# Mutating a minibinder against a Paenibacillaceae nitroreductase domain protein

The target, a nitroreductase domain-containing protein: MTLSNLGPELRSSGSFSGQPVPRQLVLELLNDAVWAPNDGLREPWRFIYADNGGSARLSGLQEPAPAYLIVVMKEESDPYKRDEDFAAVCCLMQNFQLLACERKLGVRRTMKDWIYDRKQMNVFGVQDKERITAVLEIGFWDGDPGATPSAKVAEVKFELL

The starting 63-residue minibinder: VRKEFDFPDFDGNFWLGVYQTNQQVLRFLAENPELSEEERLEIIRQGIRFNHEKSQEYYARRR

This is the structural model for those sequences.
């Protein structure tokens, strides 16, 4: 067993089939995923889901997918709370991806440039004191995508004192 | 009758403990390929809830 075989491989690329994603499946995964660490139980997240006709509104902004989950977080002015809340939302997204993998639901996490445009955020119902953390493209994968990653080793920046 | 695995001891570094929990979940799933889908989901849920409970202890000490 190689290092790349620690548990189910998390696929993050490839084409989606046209198969519809059951909304109940996404809700089940979210109900488990929202148990991420979060300071003060602030639950600094909310979700905007787009499928069917709603997903067409993301055409040209995202790659084609049967559904999209817009992950929204509250903007905190306090730097400590902001960092903790961002970490919490990232943990939530990792929980979601692990759970989705076991249900054979493909998830592609994206952070396209448009999510930083306030006008575009407002079009999708994101409030002025919120931001988009990421958009998850969701669908069942189409075929076998060559899931083994390239063996390119990232350089580690390391400094001794 | 629930299958369990040893969760890590969160020795002084909360975020390291979260990482270690997630790695142990992945290792346990890889070493037990005969588990059903429901059993694998339950192991993942246990890891999620363990990290959550440890985060509440961590944040309580910081207040």
């Amino acid at each position: 067993m190689t290092l790349s075989n620690l548990g189910p491989e998390l696929r993050s690329s490839g084409s989606f089939s046209g198969q519809p994603v059951p909304r109940q499946l996404v809700l089940e995964l979210l109900n488990d995923a929202v148990w991420a660490p979060n300071d003060g139980l602030r639950e600094p997240w909310r979700f905007i889901y787009a499928d069917n006709g709603g997903s067409a509104r993301l055409s040209g902004l995202q790659e084609p997918a049967p559904a999209y989950l817009i992950v929204v977080m509250k903007e905190e002015s306090d730097p400590y709370k902001r960092d903790e809340d961002f970490a919490a939302v990232c943990c939530l997204m990792q929980n979601f991806q692990l759970l989705a993998c076991e249900r054979k639901l493909g998830v592609r996490r994206t952070m396209k440039d448009w999510i930083y445009d306030r006008k575009q955020m407002n079009v999708f119902g994101v409030q002025d004191k919120e931001r988009i953390t990421a958009v998850l493209e969701i669908g069942f994968w189409d075929g076998d995508p060559g899931a083994t990653p390239s063996a390119k080793v990232a350089e580690v920046k390391f400094e001794l004192l | 009758v629930r299958k369990e695995f040893d969760f890590p001891d969160f020795d002084g570094n909360f975020w390291l403990g979260v990482y270690q929990t997630n790695q142990q979940v992945l290792r346990f799933l890889a070493e037990n390929p005969e588990l059903s889908e429901e059993e694998r989901l339950e192991i993942i849920r246990q890891g999620i809830r363990f990290n959550h409970e440890k985060s509440q202890e961590y944040y309580a000490r910081r207040r």

Two binder helices lie across a target surface that includes nonpolar W35, P37, C91, L98 and L99, alongside charged D32, D39, E84, E102 and R103. Every structure and binding outcome here comes from computation rather than experiment. Each mutant is compared with its parent, the best design so far.

## H52F

Binder H52, in helix 2, rests against target W35 and hydrogen bonds to the A36 backbone. Scoring H52F suggests better predicted binding, and the mutation is kept. Phenylalanine gives up the hydrogen bond but touches both W35 and L41 of the target, a patch that probably prefers a nonpolar ring.

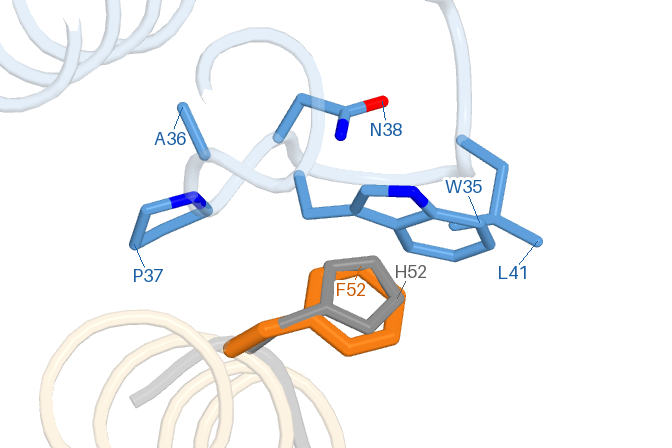
H52F near target W35, A36 and L41, with the old side chain gray, the new one orange and target residues blue. Here and below, any dashes link polar atoms that lie close in one sampled model; the text follows the consensus of the predictions, so the two can differ.

## K3V

Binder K3 sits in a loop without lasting target contact. For the K3V variant, modelled binding probably improves, so it becomes the parent. Valine makes no steady contact either. Elsewhere, binder W15 gains a hydrogen bond to target E84 and binder L41 meets target L99, but the link to this mutation is unclear.

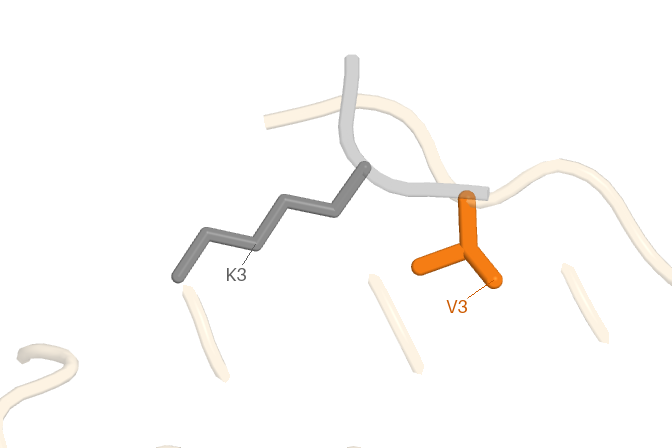
K3V, with no target residue close enough to draw.

## I48N

Binder I48, in helix 2, nestles against target W35, N95 and L99. In terms of predicted binding, I48N is a large step backward from the parent. The mutant cannot be placed reliably on the target. A polar amide presumably suits this largely greasy spot poorly.

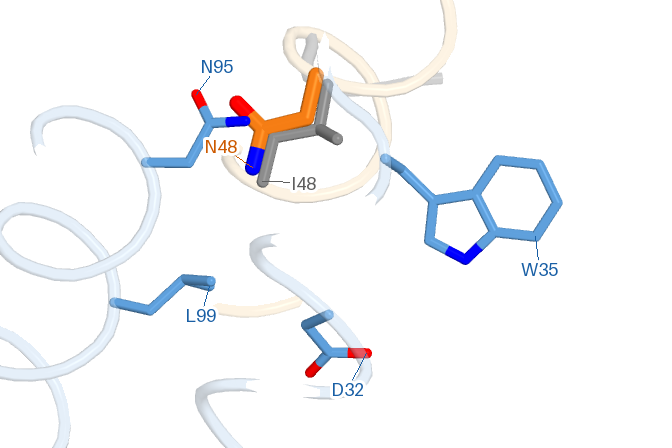
I48N among target W35, N95 and L99.

## N22R, L26K, A30D and E37P

In binder helix 1, N22 grazes target Q94, L26 touches target L3 and L6, and A30 brushes L6. In helix 2, E37 forms a salt bridge with target R103. Scoring the combination suggests poorer predicted binding.

R22 hydrogen bonds to target N95 and K26 pairs with target E9, but D30 puts a negative charge near that same glutamate. Proline loses the salt bridge, and binder W15 its hydrogen bond. These costs may outweigh the gains, though no single mutation can be blamed.

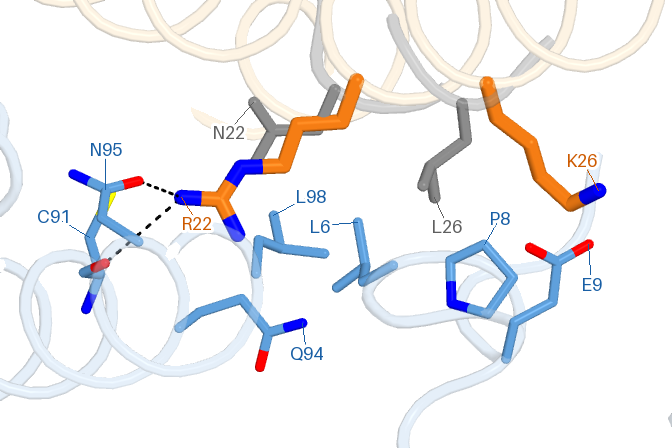
N22R and L26K near target L6, E9, Q94 and N95.

## E37Y

Here binder E37, the partner of target R103, changes alone. For the E37Y variant, binding is predicted to deteriorate sharply. Tyrosine instead lies against target K104 and hydrogen bonds to it. A bulky ring may fit poorly among these charges, but the contacts do not explain so large a drop.

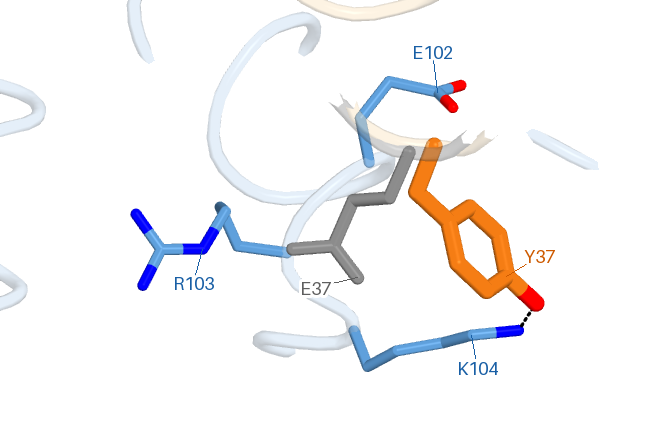
E37Y beside target E102, R103 and K104.

## S55L

Binder S55, in helix 2, sits against target P37. In modelled binding, S55L is a step backward. Leucine reaches target P37 and N38, while binder Y59 loses its contact with N38, suggesting that the larger side chain crowds its neighbor.

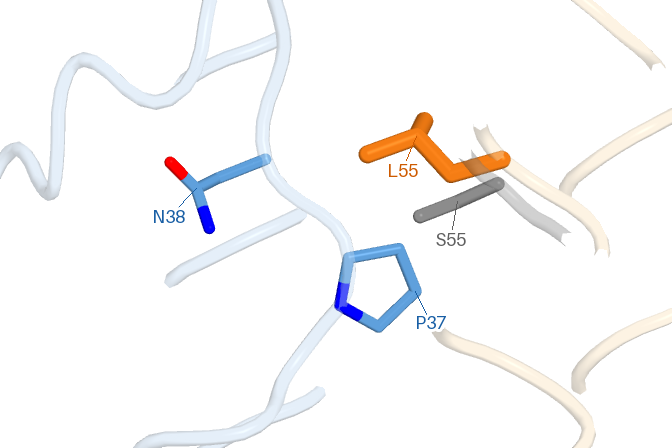
S55L beside target P37 and N38.

## E37R, I48M, F52V and Y59L

Along binder helix 2, E37 pairs with target R103, I48 and F52 flank target W35, and Y59 touches target N38 and D39 while hydrogen bonding to E84. Scoring these mutations together predicts much poorer binding. No dependable bound arrangement emerges. Disturbing several anchors at once is a plausible cause, but their effects cannot be separated.

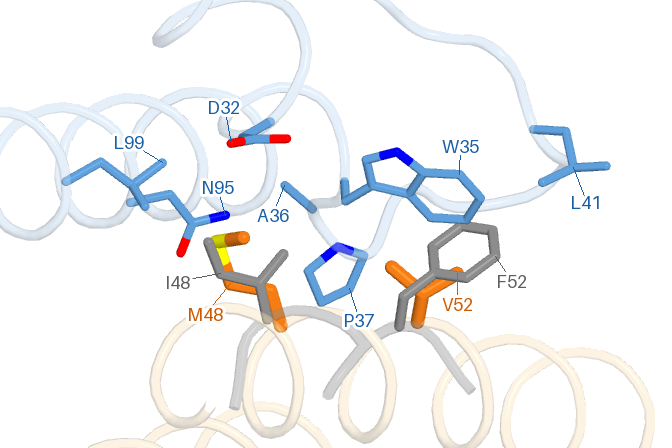
I48M and F52V near target W35, L41, N95 and L99.

## V3I, D9E, E37L and Y59R

Binder loop residues V3 and D9 have no steady target partners, whereas E37 engages target R103 and Y59 engages target N38, D39 and E84. For this variant, computed binding probably deteriorates.

The loop positions stay unengaged, L37 leans on target E102 and R103, and R59 forms salt bridges with target D39 and E84. Exposed charge pairs compete with water, so these may not repay the loss of the tyrosine ring and the original salt bridge.

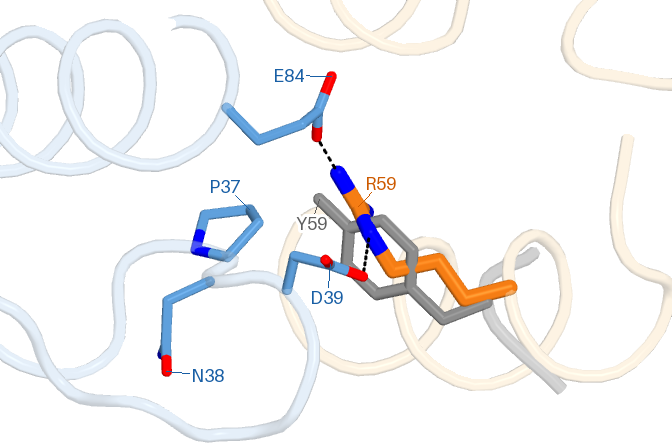
Y59R near target N38, D39 and E84.

## F52S

Binder F52 contacts target W35 and L41. In predicted binding, F52S falls far behind the parent. The mutant's position on the target becomes uncertain. Serine is probably too small and polar to cover this patch.

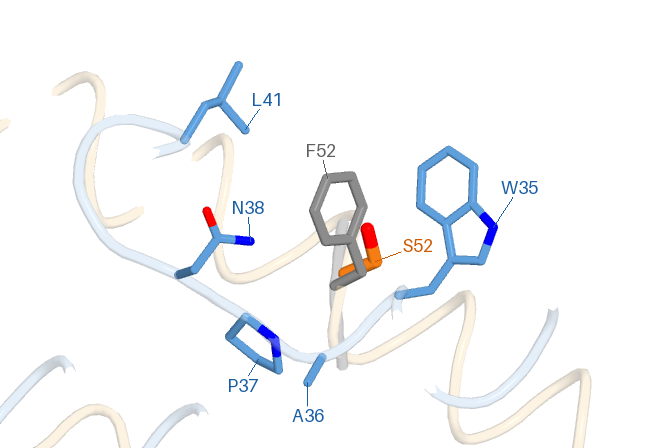
F52S near target W35, A36 and L41.

## F52Q

The same binder ring, lying against target W35 and L41, now becomes glutamine. Scoring F52Q suggests much weaker predicted binding. Glutamine reaches W35 but misses L41, so a longer polar side chain seems no substitute for a broad nonpolar face.

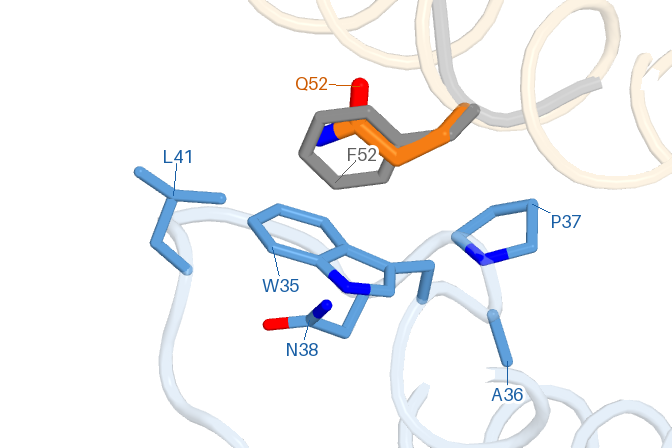
F52Q near target W35, A36 and L41.

## N22F

Binder N22, in helix 1, only skims target Q94. For the N22F variant, binding is expected to improve, and the mutation carries forward. Phenylalanine settles against target C91, Q94, N95 and L98, probably burying helix surface that asparagine leaves uncovered.

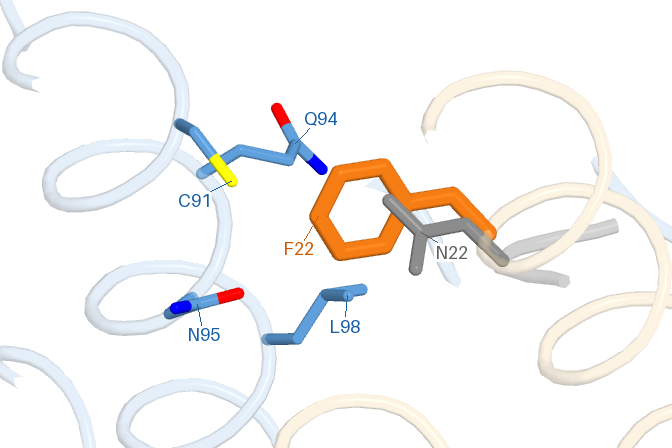
N22F among target C91, Q94, N95 and L98.

## L26Y

One helical turn along, binder L26 now lightly touches target L98. In terms of computed binding, L26Y is a major setback. Tyrosine contacts target L6, G7, P8 and L98 and hydrogen bonds to Q94, while binder F22 loses touch with Q94. The two rings may compete for room, despite the added contacts.

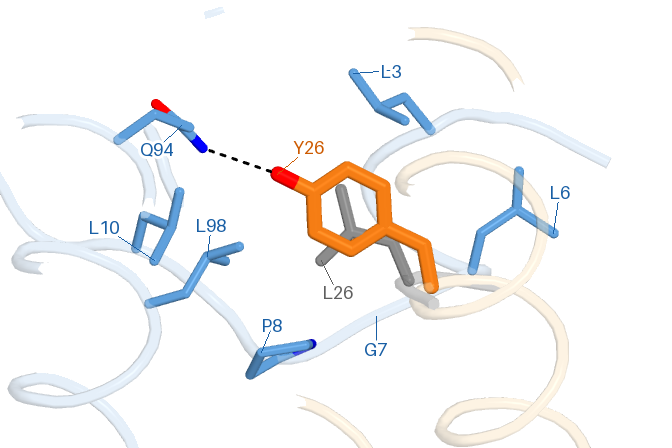
L26Y near target L6, G7, P8, Q94 and L98.

## R63K

The binder's terminal R63 pairs with target D39 in the starting design but has no steady partner in the parent. Scoring R63K predicts essentially unchanged binding, so the parent stays. Lysine is equally unengaged and keeps the charge, which likely explains the indifference.

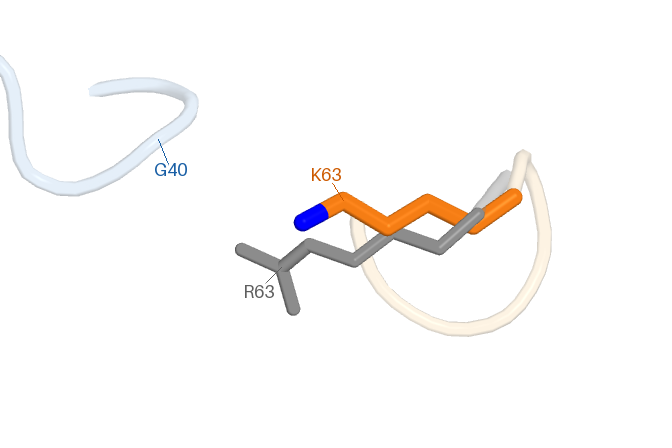
R63K near target G40.

## V18L, R40E, I44L and Y59F

Binder V18, in helix 1, grazes target P37 and C91. In helix 2, R40 pairs with target E102, I44 touches target L98, L99 and E102, and Y59 hydrogen bonds to target E84. For this variant, modelled binding probably deteriorates greatly.

E40 now faces a like charge in E102, L44 loses E102, and F59 lacks the hydroxyl that bonds to E84. L18 rests on target P37, while binder W15 loses both P37 and E84. Charge repulsion and a disturbed W15 are plausible causes, though neither is isolated.

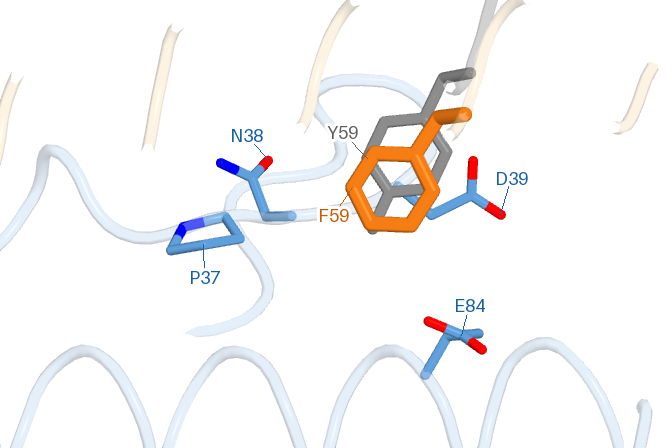
Y59F near target P37, N38, D39 and E84.

## R45N

Binder R45, in helix 2, forms a salt bridge with target D32. In predicted binding, R45N is a step down from the parent. Asparagine still touches D32 and hydrogen bonds to it, suggesting that arginine's charge or reach matters here.

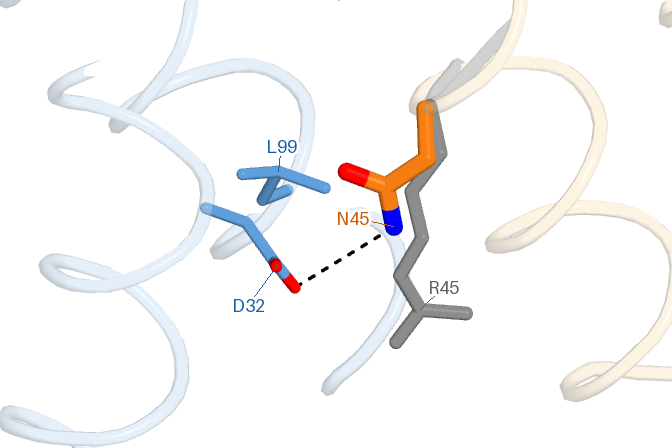
R45N near target D32 and L99.

## P8N, E37Q, I43V and S55G

Binder P8, in a loop, and I43, in helix 2, lack steady target contacts. Binder E37 pairs with target R103, and S55 touches target P37. Scoring the set suggests better predicted binding, and all four mutations are kept.

N8 and V43 remain unengaged, Q37 hydrogen bonds to the target's E102 backbone, and G55 only brushes P37. The contacts do not clearly explain the gain, and no one mutation earns the credit. The R103 salt bridge does appear dispensable in this combination.

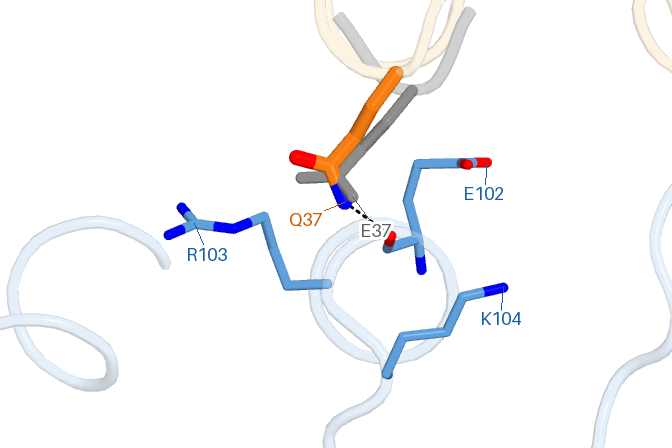
E37Q beside target E102, R103 and K104.

## A60R

Binder A60, late in helix 2, makes no lasting target contact. For the A60R variant, computed binding probably stays about the same, and the parent is retained. Arginine finds no partner either, so this position seems to contribute little.

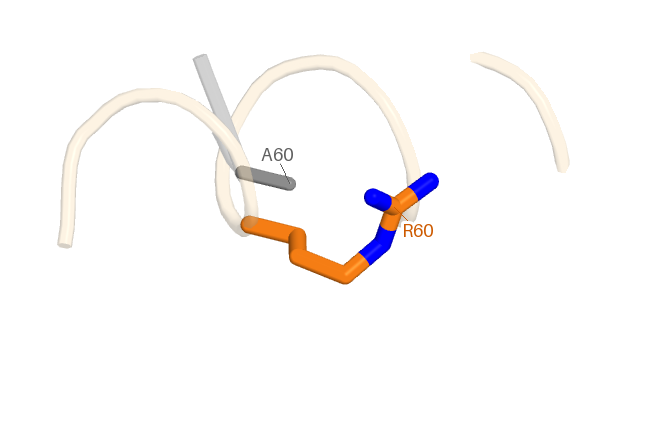
A60R, with no target residue close enough to draw.

## The resulting design

The best design carries K3V, P8N, N22F, E37Q, I43V, H52F and S55G, and is predicted to bind far better than the start, with a confidently modelled interface.

Its sequence: VRVEFDFNDFDGNFWLGVYQTFQQVLRFLAENPELSQEERLEVIRQGIRFNFEKGQEYYARRR

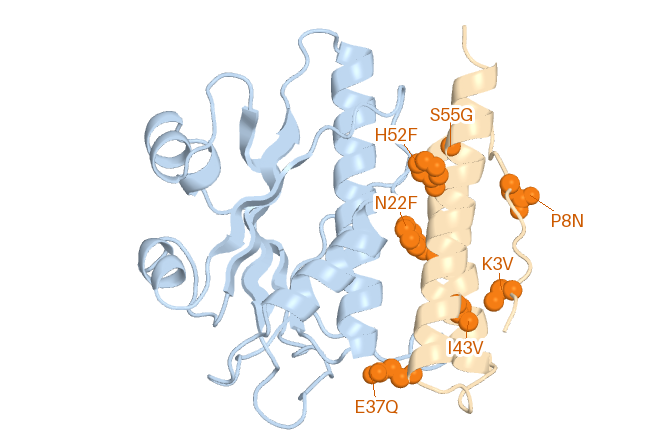
The final complex, with the target pale blue, the binder pale orange and side chains that differ from the start as orange spheres.

## What this target wants

The predictions favor a nonpolar core: binder F52 and I48 around target W35, and binder F22 against the target helix from C91 to L98. Binder F14 and W15 cover target P37, and I44 covers target L98 and L99, though none of these three is mutated alone.

Around that core, the predictions favor matched polar partners, most clearly positive R45 opposite target D32. Binder R40 opposite target E102 and the Y59 hydroxyl toward target E84 also look worth keeping, on evidence from combined mutations.

The modelled outcomes argue against polar replacements at binder positions 48 and 52, tyrosine at 26 or 37, leucine at 55 and, more tentatively, acidic residues facing target E9 or E102. They favor added bulk where it covers open target surface without displacing a neighbor's contacts.